Designing a nanobody against an HSF-type DNA-binding domain

One glutamate on a helix of the target meets three side chains of the starting nanobody at once. That target is an HSF-type DNA-binding domain-containing protein from Neognathae.

Target sequence: MREVPALPRGPAAPAAPSPVPGFLAKLWALLEDPDSDDVICWSRNGENFCILDEQRFAKELLPKYFKHNNISSFIRQLNMYGFRKVIALENGIITAEKSSVIEFQHPFFKQGKAHLLENIKRKV

Starting nanobody: QVQLQESGGGLVQPGGSLRLSCAASGRISSDYTASWFRQAPGKEREFVAVASEGGYVTFYADSVQGRFTVSRDDAKNTVYLQMNSLKPEDTAVYYCAIRNYTYYGGSYHYWGQGTQVTVSS

Co-folded model of the target and the binder:
Amino acid sequence: MREVPALPRGPAAPAAPSPVPGFLAKLWALLEDPDSDDVICWSRNGENFCILDEQRFAKELLPKYFKHNNISSFIRQLNMYGFRKVIALENGIITAEKSSVIEFQHPFFKQGKAHLLENIKRKV
Amino acid sequence: QVQLQESGGGLVQPGGSLRLSCAASGRISSDYTASWFRQAPGKEREFVAVASEGGYVTFYADSVQGRFTVSRDDAKNTVYLQMNSLKPEDTAVYYCAIRNYTYYGGSYHYWGQGTQVTVSS
Repeated sequence: MREVPALPRGPAAPAAPSPVPGFLAKLWALLEDPDSDDVICWSRNGENFCILDEQRFAKELLPKYFKHNNISSFIRQLNMYGFRKVIALENGIITAEKSSVIEFQHPFFKQGKAHLLENIKRKV
Repeated sequence: QVQLQESGGGLVQPGGSLRLSCAASGRISSDYTASWFRQAPGKEREFVAVASEGGYVTFYADSVQGRFTVSRDDAKNTVYLQMNSLKPEDTAVYYCAIRNYTYYGGSYHYWGQGTQVTVSS
């Protein structure tokens, strides 16, 4: 049995596409895992993702996908890839850390649009 | 609704290979995400592999990385798991799962019935 290469060859086949960084592939896999939806999920419109339960996320999901339980390290990686925390405004004033839900956004990280992930670059 | 049927399981010796298939029937969009999970007796179900639409993202559990390959044939609405260099630790019921997206936002999850893989001399 032969292991299949990443891309099959054909007439005038293009070069293999750039690999998605491991951090992004893991995050995508985590969000697409149906057993994770009560801890981390896409927002209703699929534009953002939400961590619904920080403690369970760090204890149950981070070890499975990222081999650590450190949410600060996970958030640092999000920042390095250009994700932005979605900030809630209350009465026109930013109210830091009042939500139990942590929400992140990136223009190229959207539900059902895995083809966009190749556009996400790690900051230097 | 979507129905999933796994096939290709069986008994194989250590070091052997199997190819699992998951045939989807019913209404399914081309942008679905397909995953494989497995569950050994007395253990929690664990993630094995995932493939996004178009294969743009694939990801594998560390325990199978380099030995298993997930692939899709969208013309047949079929997902595959090629399992090489099988070990006794790979013995489990293997399940395919599909996250199918709706036009109005949200998604539905569908699970197959599972196929048994046994790696034993």

Every structure and effect here is computed, and none has been confirmed by experiment. Numbering runs sequentially along each chain, not by an antibody scheme. Each step makes substitutions in the template, the best nanobody so far, and is judged against it.

1. What does G54T do in CDR2, where the glycine has no steady contact with the target? Prediction: A loss, with no reliable binding pose. Contacts do not explain it, though the loop may need glycine's flexibility.

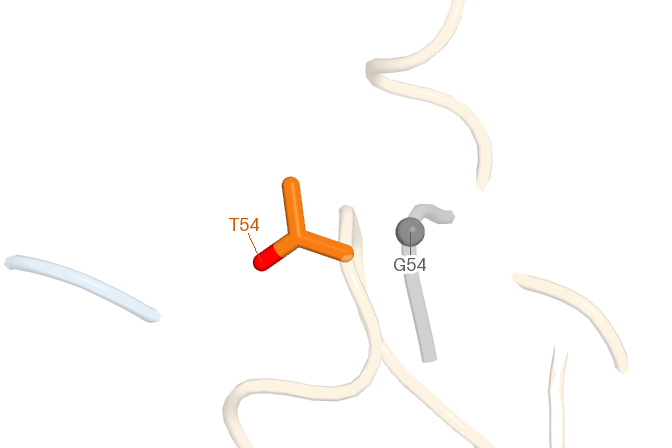
G54T, with no target residue near enough to draw; close-ups show old side chains gray, new ones orange and target residues blue. These views use one predicted model apiece and draw its polar contacts as dashes; some don't hold up in repeat predictions, and the text doesn't count them.

2. The ring of F59 in CDR2 rests against target K26, A29 and Y65, so how does F59L fare? Prediction: It is tolerated, and the template stays. Leucine touches target A25 and K26. Binder E44 gains a salt bridge to target K64 and binder F47 meets target A29 and Y65, perhaps compensating for the ring.

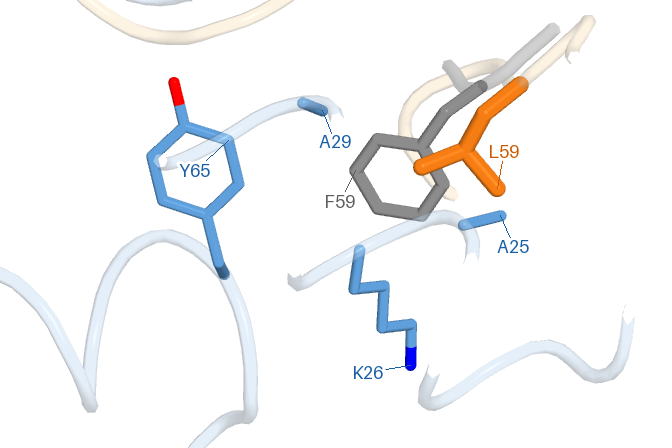
F59L beside target A25, K26, A29 and Y65.

3. What of S52D+Y101I, when S52 grazes target W28 and A114, and Y101 hydrogen-bonds to target E32 and touches Q111 and G112? Prediction: A large loss. The nanobody cannot be placed with confidence, and neither substitution can be blamed alone.

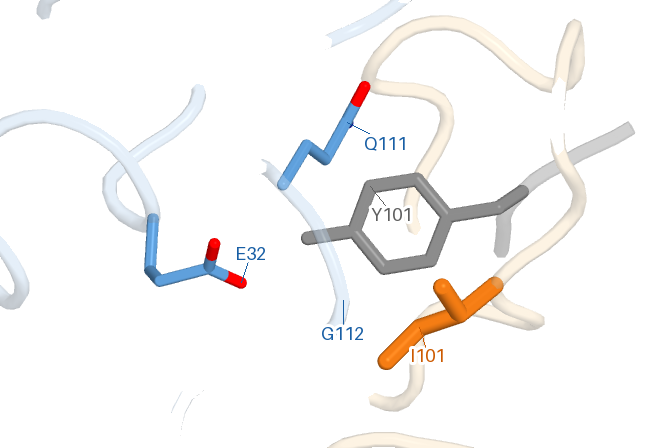
Y101I beside target E32, Q111 and G112.

4. Y56 in CDR2 lies against target A114 and H115. What follows from Y56R? Prediction: The substitution is expected to hurt. No dependable pose emerges, possibly because a flexible, charged chain replaces a flat packing surface.

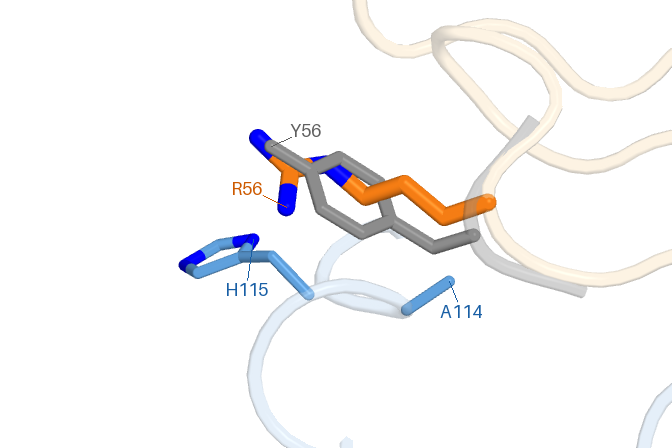
Y56R beside target A114 and H115.

5. How does E53S play out, given that E53 in CDR2 touches target A114 and hydrogen-bonds to its backbone? Prediction: Little changes, and the template stands. Serine holds no steady contact, the pose shifts, and binder G106 gains a backbone hydrogen bond with target R44. The glutamate's contacts appear replaceable.

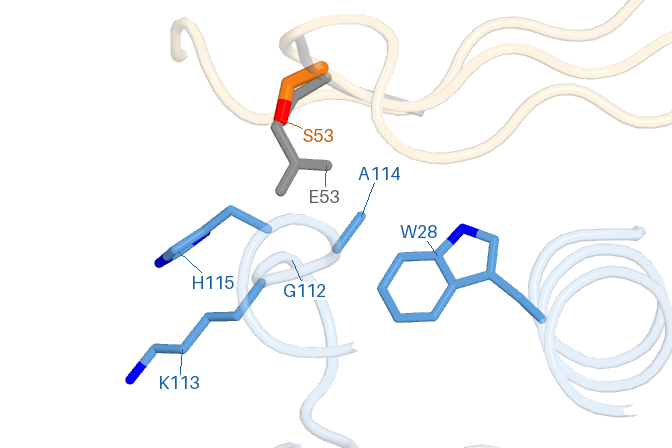
E53S with target W28 and G112 through H115.

6. S52 in CDR2 only brushes target W28 and A114. What does S52N bring? Prediction: The effect is strongly negative, leaving no trustworthy pose. Such light contacts do not explain this, but there may be room only for a small residue.

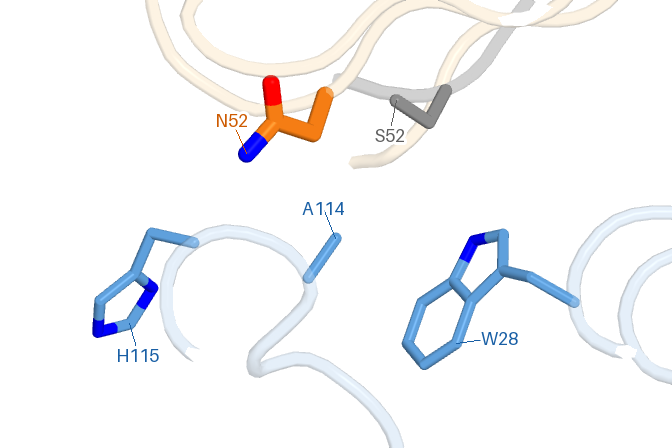
S52N beside target W28, A114 and H115.

7. What if F59I replaces the ring lying on target K26, A29 and Y65? Prediction: The variant is expected to bind far more weakly, and its placement is uncertain. Since leucine is tolerated, isoleucine's branch next to the backbone may fit poorly.

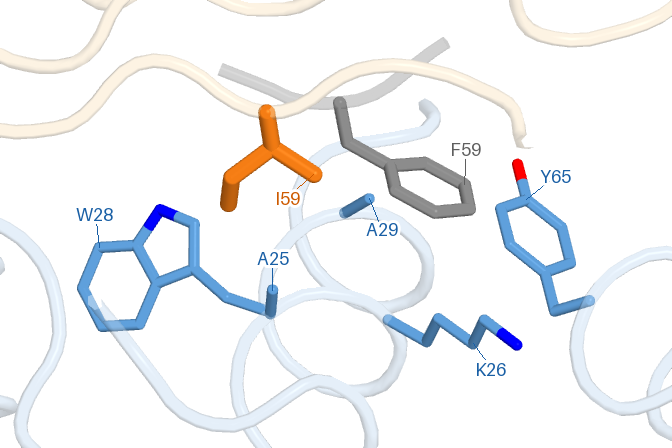
F59I with target A25, K26, W28, A29 and Y65.

8. R99 in CDR3 forms salt bridges with target E32 and D37 and hydrogen-bonds to the E32 backbone. Where does R99Q lead? Prediction: To a large loss, without a convincing pose. Glutamine can donate hydrogen bonds, so the missing charge or reach probably matters.

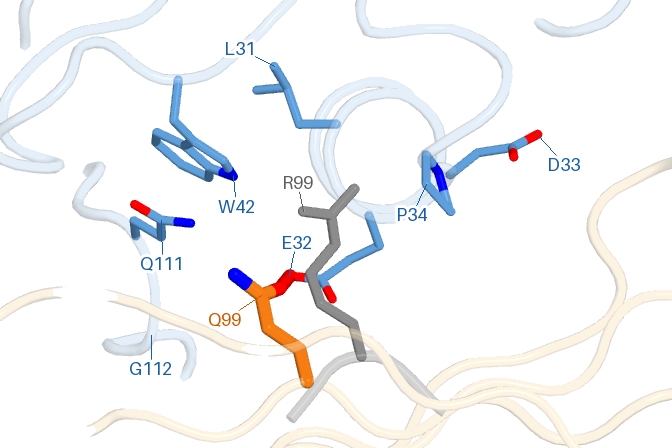
R99Q with target L31 through P34, W42, Q111 and G112.

9. And R99F, which puts a ring in place of the arginine paired with target E32 and D37? Prediction: It is severely damaging. No reliable complex results, suggesting that bulk cannot stand in for charge pairing.

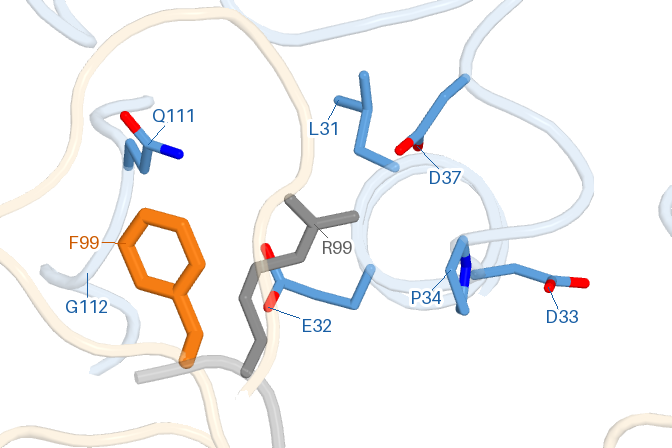
R99F with target L31 through P34, D37, Q111 and G112.

10. What happens when E53Q keeps the shape but removes the charge of the residue bonded to target A114? Prediction: The effect is neutral, and the template is unchanged. The pose shifts and glutamine finds no lasting partner. As with serine, the charge seems dispensable.

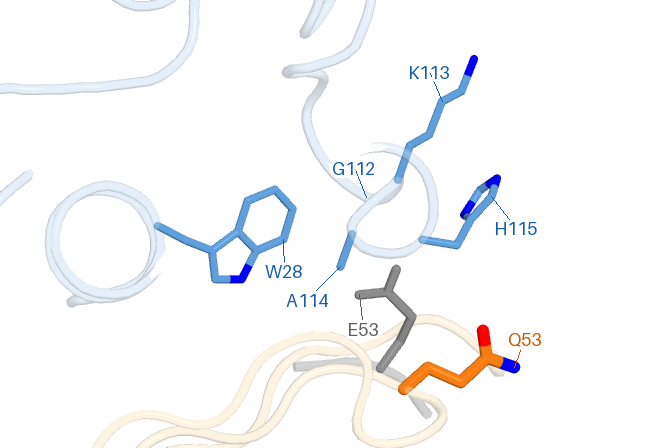
E53Q with target W28 and G112 through H115.

11. How does F59S, a small polar replacement for the ring on target K26, A29 and Y65, turn out? Prediction: It is expected to hurt badly. The pose is unreliable, plausibly because serine offers too little nonpolar surface to cover this patch.

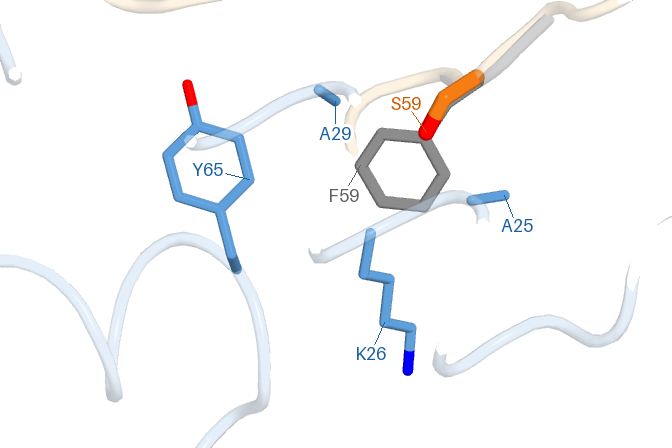
F59S laid onto the earlier design's pose, with target A25, K26, A29 and Y65.

12. V57 in CDR2 sits against target A25 and W28. What does the extra carbon of V57I do? Prediction: It is tolerated, with no change of template. Isoleucine contacts target V20, W28, A114 and L117 but leaves A25, so a wider reach is apparently not enough.

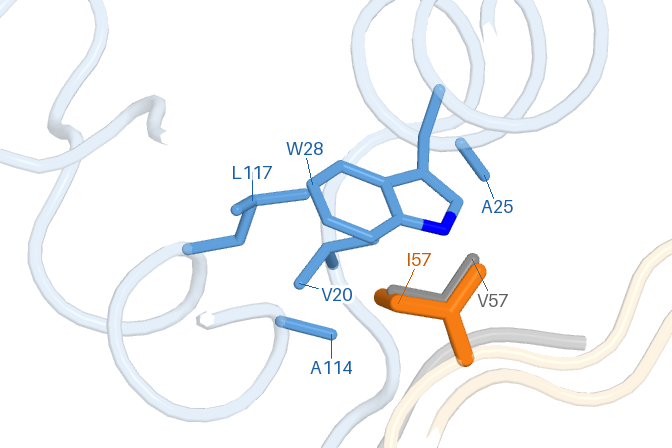
V57I among target V20, A25, W28, A114 and L117.

13. What comes of R99L, an aliphatic replacement for the arginine bridging target E32 and D37? Prediction: A large loss, with no credible pose. All three uncharged replacements fare alike, pointing to a need for positive charge beside these acids.

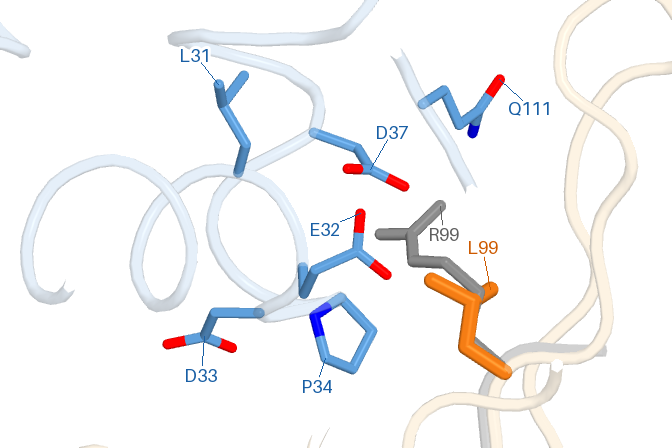
R99L laid onto the earlier design's pose, with target L31 through P34, D37 and Q111.

14. What about V57L, which moves the branch outward in the residue touching target A25 and W28? Prediction: A gain, and this becomes the template. Leucine keeps both contacts and adds target V20, while binder Y56 leaves target A114. Reaching V20 without giving up A25 may be its advantage over isoleucine.

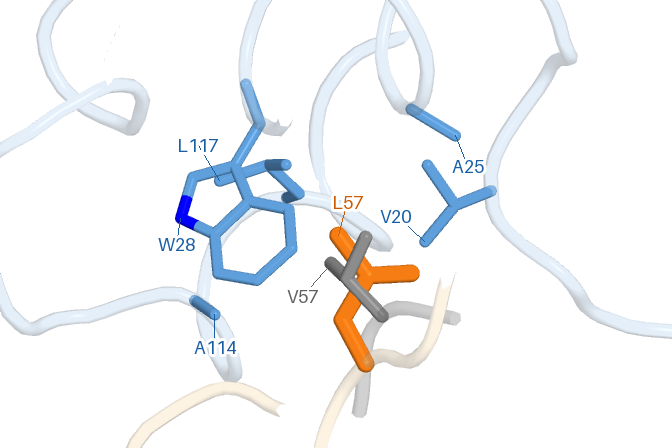
V57L among target V20, A25, W28, A114 and L117.

15. With Y56 now resting only on target H115, what is the effect of Y56Q? Prediction: The effect is negative. Glutamine scarcely reaches H115, and binder E53 loses contact with target K113. Together with the arginine result, this suggests that a ring suits the position.

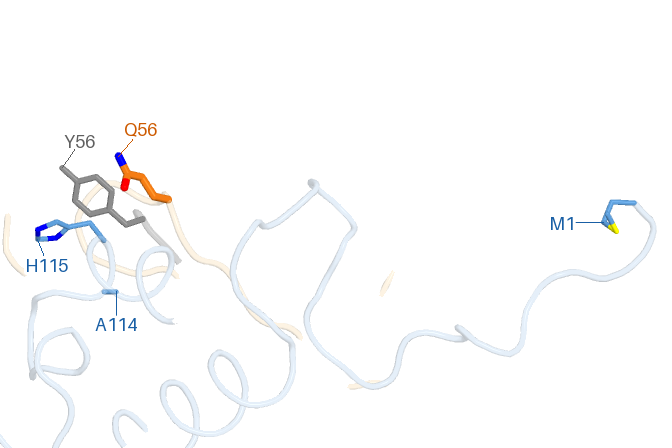
Y56Q with target M1, A114 and H115.

16. F59 now covers target A25, K26, A29 and Y65. How does the larger ring of F59W fare? Prediction: Much weaker binding is expected. Tryptophan keeps only K26 and A29, while binder F37 loses target D33 and binder L57 loses target V20. Its bulk may disturb the packing around it.

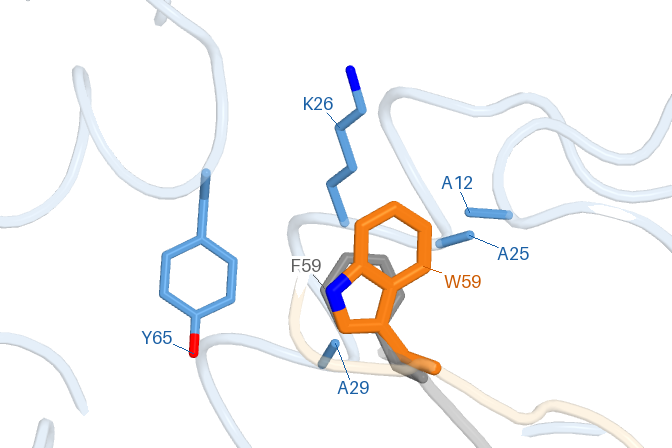
F59W with target A25, K26, A29 and Y65.

17. Y101 in CDR3 hydrogen-bonds to target E32 and touches Q111 and G112. What happens when Y101F removes its hydroxyl? Prediction: The variant is expected to bind more tightly and becomes the template. The ring lies against target N45, G46 and Q111, packing that may outweigh the lost hydrogen bond.

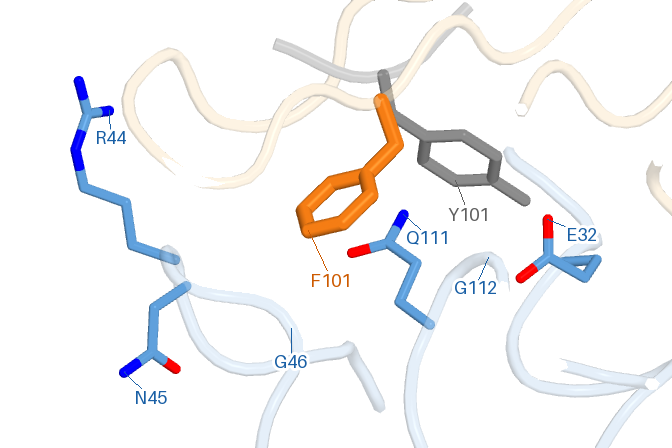
Y101F with target E32, R44, N45, G46, Q111 and G112.

18. T33 in CDR1 touches target W28 and hydrogen-bonds to E32, while G55 in CDR2 has no steady partner. What does T33S+G55S do? Prediction: The pair is advantageous and joins the template. S33 keeps the bond to E32, and S55 makes no stable contact. The pose shifts, pairing binder E44 with target K64 and bringing binder F47 onto target A29 and Y65. Binder V50 leaves target W28, and binder R99 loses its salt bridge to E32. The new seating may explain the gain, but neither substitution can be credited alone.

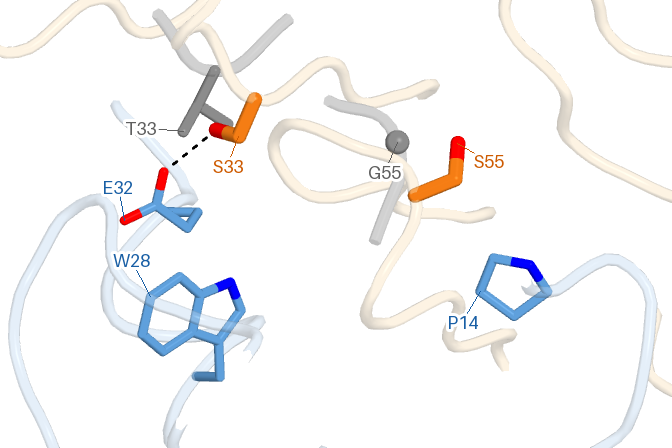
T33S+G55S with target P14, W28 and E32.

The best design is T33S+G55S+V57L+Y101F, a large predicted gain over the start, with a confidently modelled interface.

Final sequence: QVQLQESGGGLVQPGGSLRLSCAASGRISSDYSASWFRQAPGKEREFVAVASEGSYLTFYADSVQGRFTVSRDDAKNTVYLQMNSLKPEDTAVYYCAIRNFTYYGGSYHYWGQGTQVTVSS

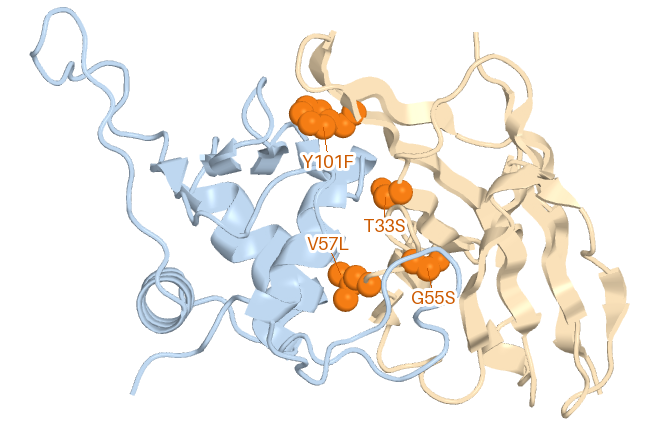
The final complex, with the target pale blue, the binder pale orange and side chains that differ from the start as orange spheres.

So what does this target want from a binder? At its acidic stretch, the predictions favor arginine at binder position 99, bonded to the backbone of target E32 and paired with D37, and a small hydroxyl side chain at 33 facing E32. On the neighboring surface they favor leucine at 57 against target V20, A25 and W28, and phenylalanine at 59 over target A25, K26 and A29, where leucine is also tolerated. They prefer tyrosine at 56 by target H115 and phenylalanine at 101 by target N45, G46 and Q111.

The modelled framework contributes too, though no step alters it: binder F37 and W111 meet target P34, while binder E44, R45 and D62 pair with target K64, D35 and K67, respectively. Binder position 53 is forgiving. The predictions disfavor an uncharged residue at 99, isoleucine, serine or tryptophan at 59, arginine or glutamine at 56, and the larger side chains tried at 52 and 54.